# Reading a minibinder's interface with a single-strand binding protein

The surface under study is a patch of strands and adjoining loops on a single-strand binding family protein from Pseudoflavonifractor. A 94-residue minibinder covers this patch and also reaches the target's C-terminal tail. Every structure and outcome here is a computed prediction, with no measured affinity behind it.

Target sequence: MISMRNMNTCNYGVAIGRLVRQPKVYENRDGSHKVLYTLAVNRNFQNKEGRRDSDFVNLEAFLPAGRQVDQSVYSRLRVGELVAVHYTIRTGTYTDAGGESRFGISLLTQDVELLEGRSRTGDLPARDRETGGPRGGMEPPEDDSLPF

Starting binder sequence: GIKVLNVGPNSLYLFVEDPDDPDDGIVLNIDGKTLEVWFYDLDKEKEYLITSDKKVVKEYVEEALKIFEKEKENLSDDDKEAVKVLKKILKKLN

Each candidate makes one or two changes to the binder and is compared with the working design, the best one so far.

## The binder's fourth and fifth strands and the loop between them

We begin with F39T and D43Q. Binder F39 rests against target E139 and P140, while binder D43 forms salt bridges with target R21 and K24. Does the pair help or hurt?

It is predicted to hurt badly, and the starting design stays. The model finds no reliable placement for the binder. Losing an aromatic surface or a negative charge could each be costly, and this candidate cannot separate them.

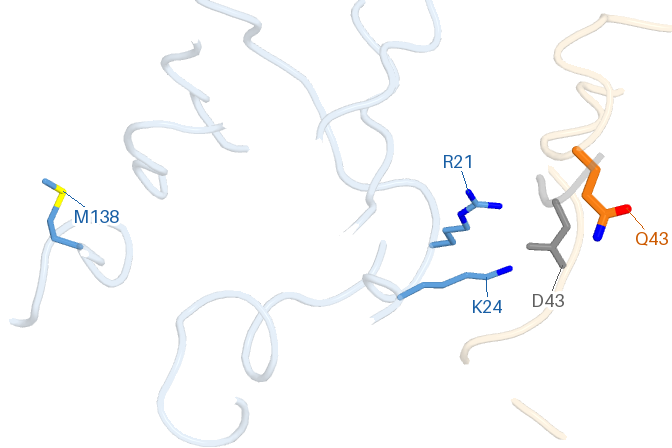
D43Q beside target R21, K24 and M138, with the old side chain gray, the new one orange and target residues blue. Dashes in these pictures mark polar contacts in a single prediction; the description keeps to bonds found in a majority of the models.

Binder E45 hydrogen-bonds to target N58, and E63, on the first helix, lies against target L146 and F148. Can E45Y with E63R be regarded as beneficial for engaging the target?

No, the prediction is detrimental, and the pair is dropped. Again no trustworthy complex emerges, so contacts cannot tell us whether the new ring or the reversed charge is responsible.

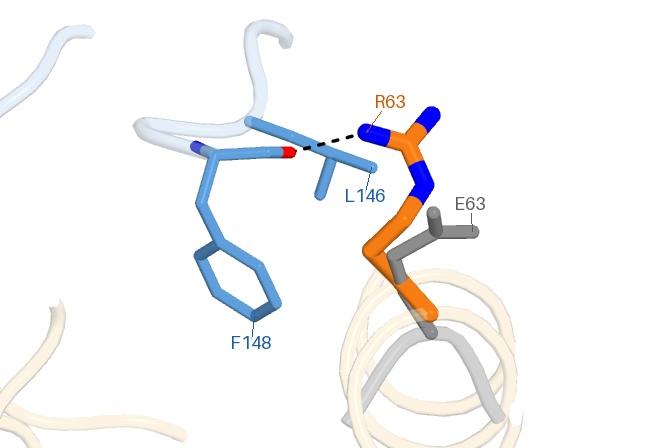
E63R with target L146 and F148.

Binder L42, in the loop, sits against target V20, R21 and F56. What does L42I do to the strength of the complex?

Nothing notable is predicted, so leucine stays. Isoleucine keeps target V20 and R21 but trades F56 for T38. The binder shifts, and its V16, I26 and V27 lose contacts with target F148, P147 and F56, respectively, which suggests some play in the fit.

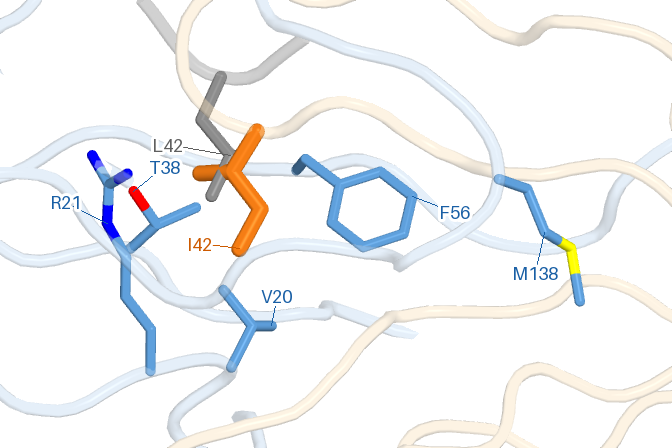
L42I among target V20, R21, T38 and F56.

Now take L42N at that same spot, together with I2L, where the binder's isoleucine touches target F148. Please excuse the basic question, but what does this do to affinity?

It leaves predicted affinity about where it was, and neither change is kept. Binder L2 has no lasting contact. Binder N42 lies against target V20, R21 and T38 and hydrogen-bonds to T38, perhaps making up for the lost hydrophobic surface.

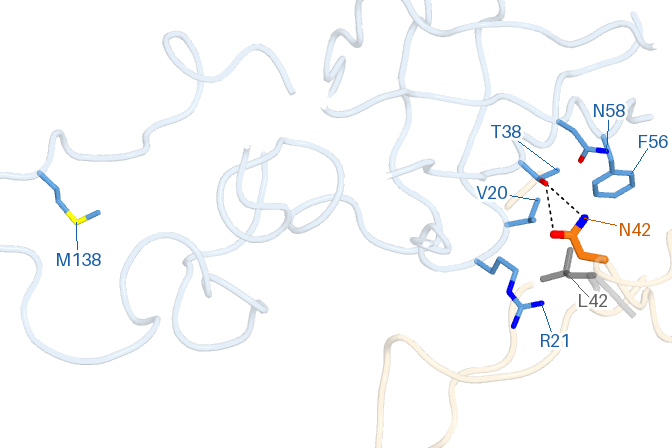
L42N with target V20, R21, T38, F56 and N58.

## The second helix and the outlying loops

Binder D78, on the second helix, makes a salt bridge with target R18. Does lengthening it with D78E help or hurt?

Neither, by the prediction, so aspartate remains. Glutamate keeps the bridge and also leans on the arginine. Either acid seems able to reach this partner.

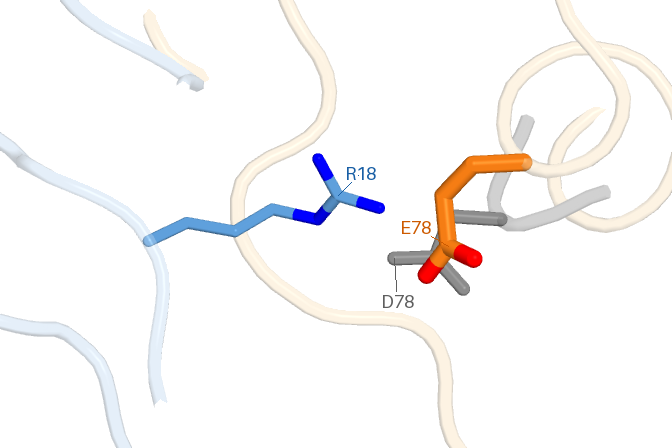
D78E beside target R18.

Binder D20 has no regular partner, and binder K33 touches target G50. Can the loop changes D20K and K33W be considered beneficial?

No, they are computed to be detrimental and are set aside. The binder's position becomes uncertain. A charge reversal and a bulky ring arrive together, and there are no dependable contacts to implicate either.

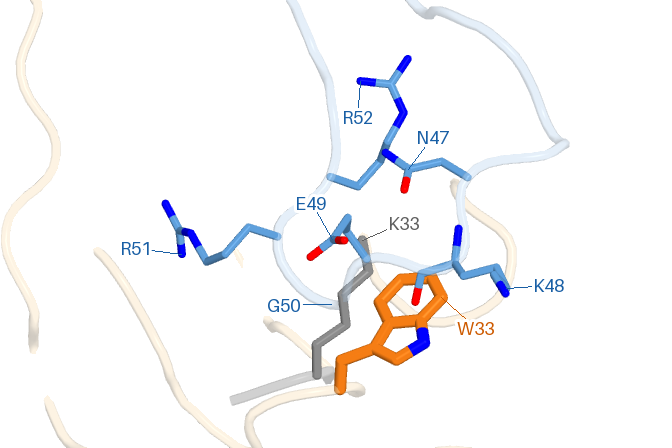
K33W near the target stretch from N47 to R52.

Binder P9 only grazes target D53. What does P9L do to the strength of the complex?

Nothing notable in the model, and proline is retained. Leucine merely brushes target K48 and D53, probably burying too little surface to matter.

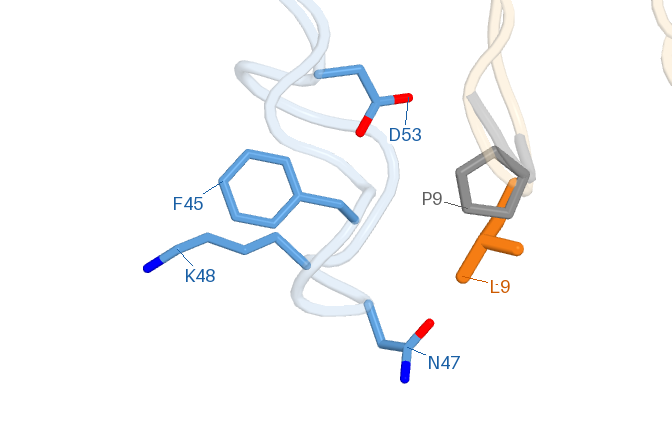
P9L near target F45, N47, K48 and D53.

## Acidic residues on the binder's strands and loops

On the fifth strand, binder E45 hydrogen-bonds to target N58, while E47 has no steady partner. A basic question again: what does shortening both, with E45D and E47D, do to affinity?

It raises predicted affinity, and this becomes the working design. Binder D45 forms a salt bridge with target R52, and D47 bridges to both R51 and R52. Binder N29 also gains a hydrogen bond to target R51, although binder V27 leaves target F56. The binder's charge is unchanged, so the likely gain is geometric, with shorter acids meeting the arginines better. The credit belongs to the pair.

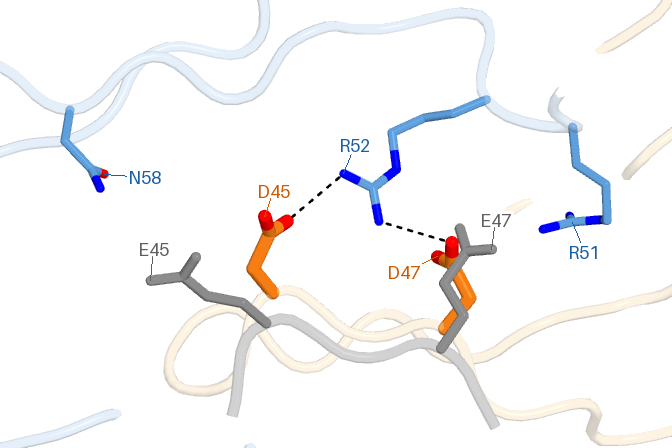
E45D and E47D with target R51, R52 and N58.

Binder D43 still pairs with target R21 and K24. Does D43L, made alone, help or hurt?

The prediction is that it hurts greatly, so D43 stays. Leucine lies against target G136 and G137 instead, apparently a poor exchange for the salt bridges. Both candidates that remove this acid fare much worse, and this one isolates the position.

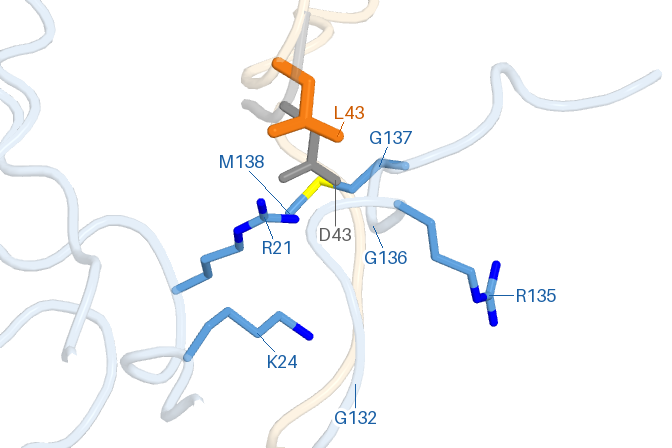
D43L with target R21, K24, G136 and G137.

Binder E17 makes no consistent contact, and binder D24 just skims target P134. Is the combination of E17L and D24N beneficial for engagement?

No, it is predicted to be severely detrimental and is discarded. No convincing bound arrangement is found. The old contacts do not explain this, though removing two negative charges may weaken attraction to an arginine-rich surface.

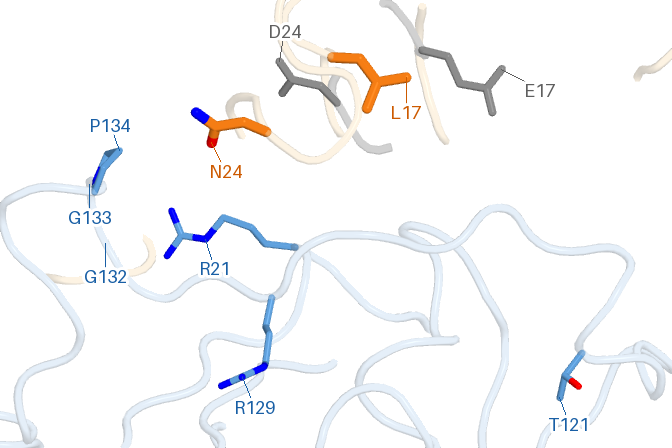
E17L and D24N with target R21, R129 and P134.

Next come N6Y and D24E. Binder N6, on the first strand, lies against target N42 and S54, and binder D24 is at the fringe by target P134. What do these do to the strength of the complex?

They weaken it in the prediction, and we keep the working design. Binder Y6 touches target N42, D53 and S54 and hydrogen-bonds to the D53 backbone, while binder E24 finds no stable partner. Binder Y13 loses target S54, and binder V16 loses target P147. The ring may crowd its neighbours, but D24E could contribute too.

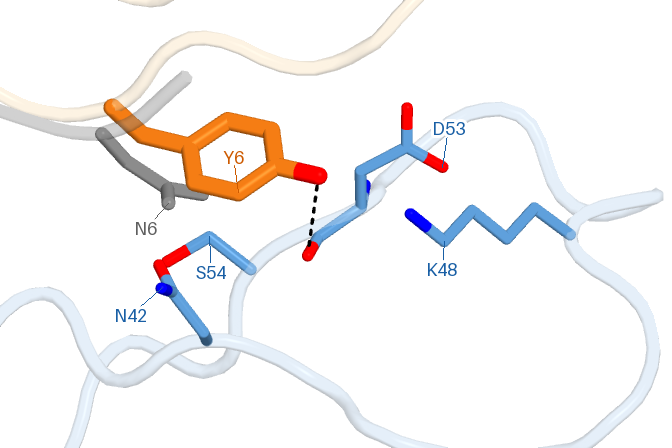
N6Y among target N42, K48, D53 and S54.

D24S replaces the same fringe aspartate, and L42F enlarges the binder leucine that now rests on target V20 and R21. Forgive the simple question, but what happens to affinity?

Predicted affinity falls, so neither is adopted. Binder F42 adds contact with target F56, and binder S24 scarcely reaches target T131, but the hydrogen bond from binder N29 to target R51 disappears. Every candidate altering D24 has fared worse, though always with a second change, so its own role remains open.

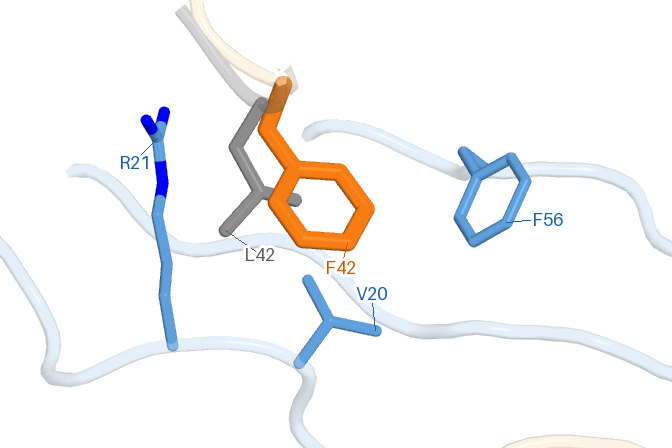
L42F with target V20, R21 and F56.

## The first helix and the fifth strand

Binder K33 now only brushes target N47 and D53, while Y60, on the first helix, lies against L146, P147 and F148 of the target's tail. Do K33N and Y60I help or hurt?

They are expected to hurt and are not carried forward. Neither new residue holds a contact, and the binder moves, with its I2, K3 and V16 losing target F148, V79 and P147, respectively. The tyrosine may have offered the tail a broad resting surface, though K33N clouds that inference.

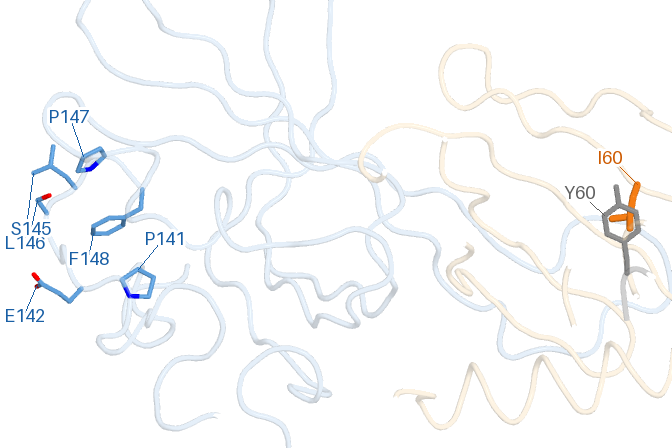
Y60I beside target L146, P147 and F148.

Binder D45 has its salt bridge to target R52. Can D45Y be regarded as beneficial?

No, the computed effect is strongly detrimental, and aspartate stays. The binder has no reliable docked position. Tyrosine here has now fared poorly both alone and in a pair, plausibly because it puts a large neutral ring where an acid is favoured.

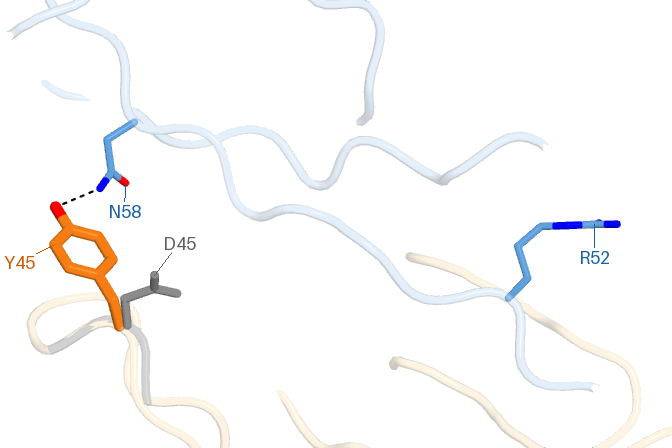
D45Y with target R52 and N58.

Binder I67, on the first helix, touches target F148. What does trimming it with I67V do to the strength of the complex?

Nothing notable is expected, and isoleucine remains. Valine no longer holds the contact, so this particular touch on the tail appears dispensable.

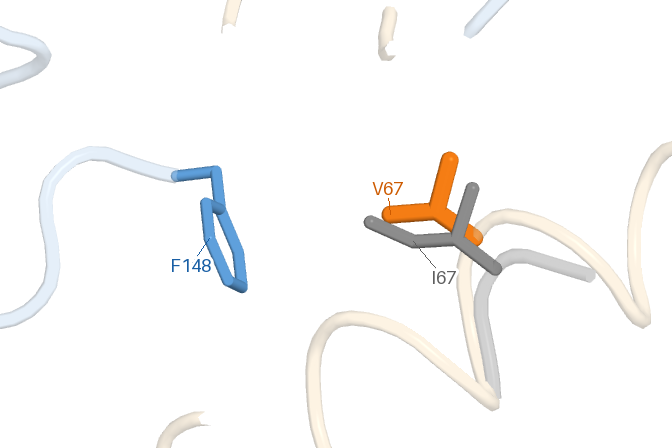
I67V near target F148.

## The first strand and the loop facing target V79

Binder G8 hardly touches target D53. Binder D23 lies against target Q22 and forms a salt bridge with R78. Pardon another basic question, but what do G8N and D23Q do to affinity?

They raise it in the prediction, giving a new working design. Binder N8 nestles against target D53, hydrogen-bonding to its side chain and backbone. Binder Q23 gives up the salt bridge but lies along target R78 and V79 and bonds to the V79 backbone, which binder K3 releases. Binder N6 gains a hydrogen bond to target S54, and binder D45 a backbone hydrogen bond to target R52. Well-placed amides probably outweigh the lost charge pair, though neither change is tested alone.

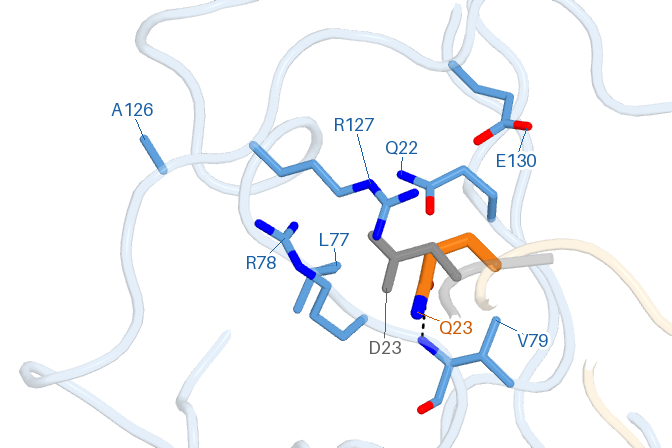
D23Q with target Q22, R78 and V79.

Binder N6 now both lies against and hydrogen-bonds to target N42 and S54. Does N6S help or hurt?

It is predicted to help and joins the working design. Serine keeps the hydrogen bonds to both residues, and the backbone of binder V7 gains one to target N42. A smaller polar side chain may let the strand settle closer, which would also fit the poorer result with tyrosine.

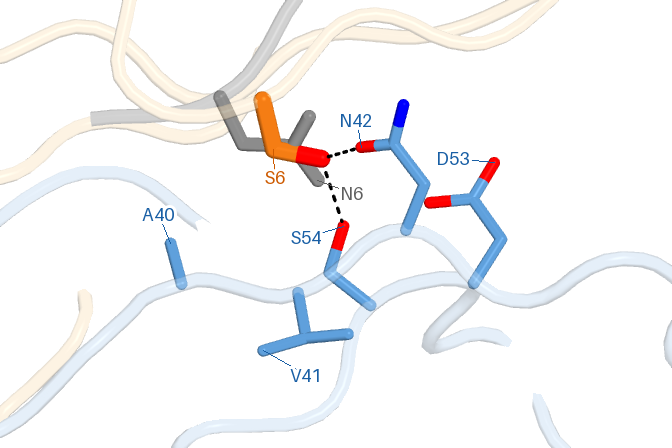
N6S with target N42, D53 and S54.

## What this target wants from a binder

The best design carries N6S, G8N, D23Q, E45D and E47D. It is predicted to bind far better than the start, with a confidently modelled interface.

Final binder sequence: GIKVLSVNPNSLYLFVEDPDDPQDGIVLNIDGKTLEVWFYDLDKDKDYLITSDKKVVKEYVEEALKIFEKEKENLSDDDKEAVKVLKKILKKLN

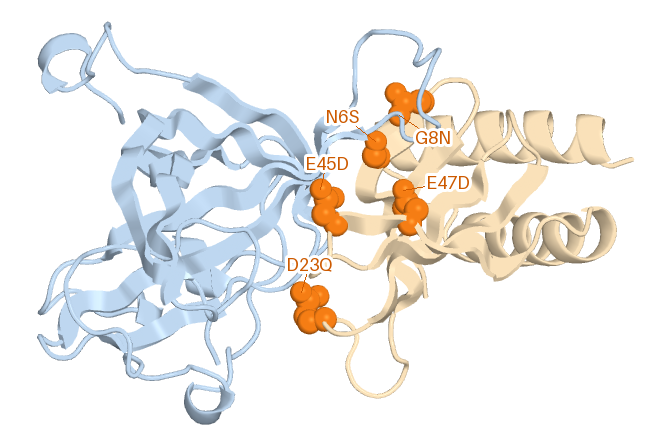
The whole final complex, with the target pale blue, the binder pale orange and side chains that differ from the start as orange spheres.

The predictions favour acids facing the target's arginines: binder D43 at target R21, and binder D45 and D47 at target R51 and R52. Binder D31 also pairs with target R51, and either acid serves at binder position 78, opposite target R18.

They also favour compact polar side chains at binder positions 6 and 8, bonding to target N42, D53 and S54. The asparagine at 8 earns its place jointly with binder Q23, which reaches the target's V79 backbone.

Binder L5 and F15 cover target V20 and V79, and binder Y13 and Y40 cover target F56, although none was varied. Binder position 42 tolerates leucine, isoleucine or asparagine, and the contact of binder I67 with the tail seems optional.

Above all, the predictions argue against replacing D43 or D45 with uncharged side chains. With less certainty, because the changes came in pairs, they discourage large rings at binder positions 6, 33 and 42, shrinking F39 or Y60, and stripping acids from around positions 17 to 24 without supplying new contacts.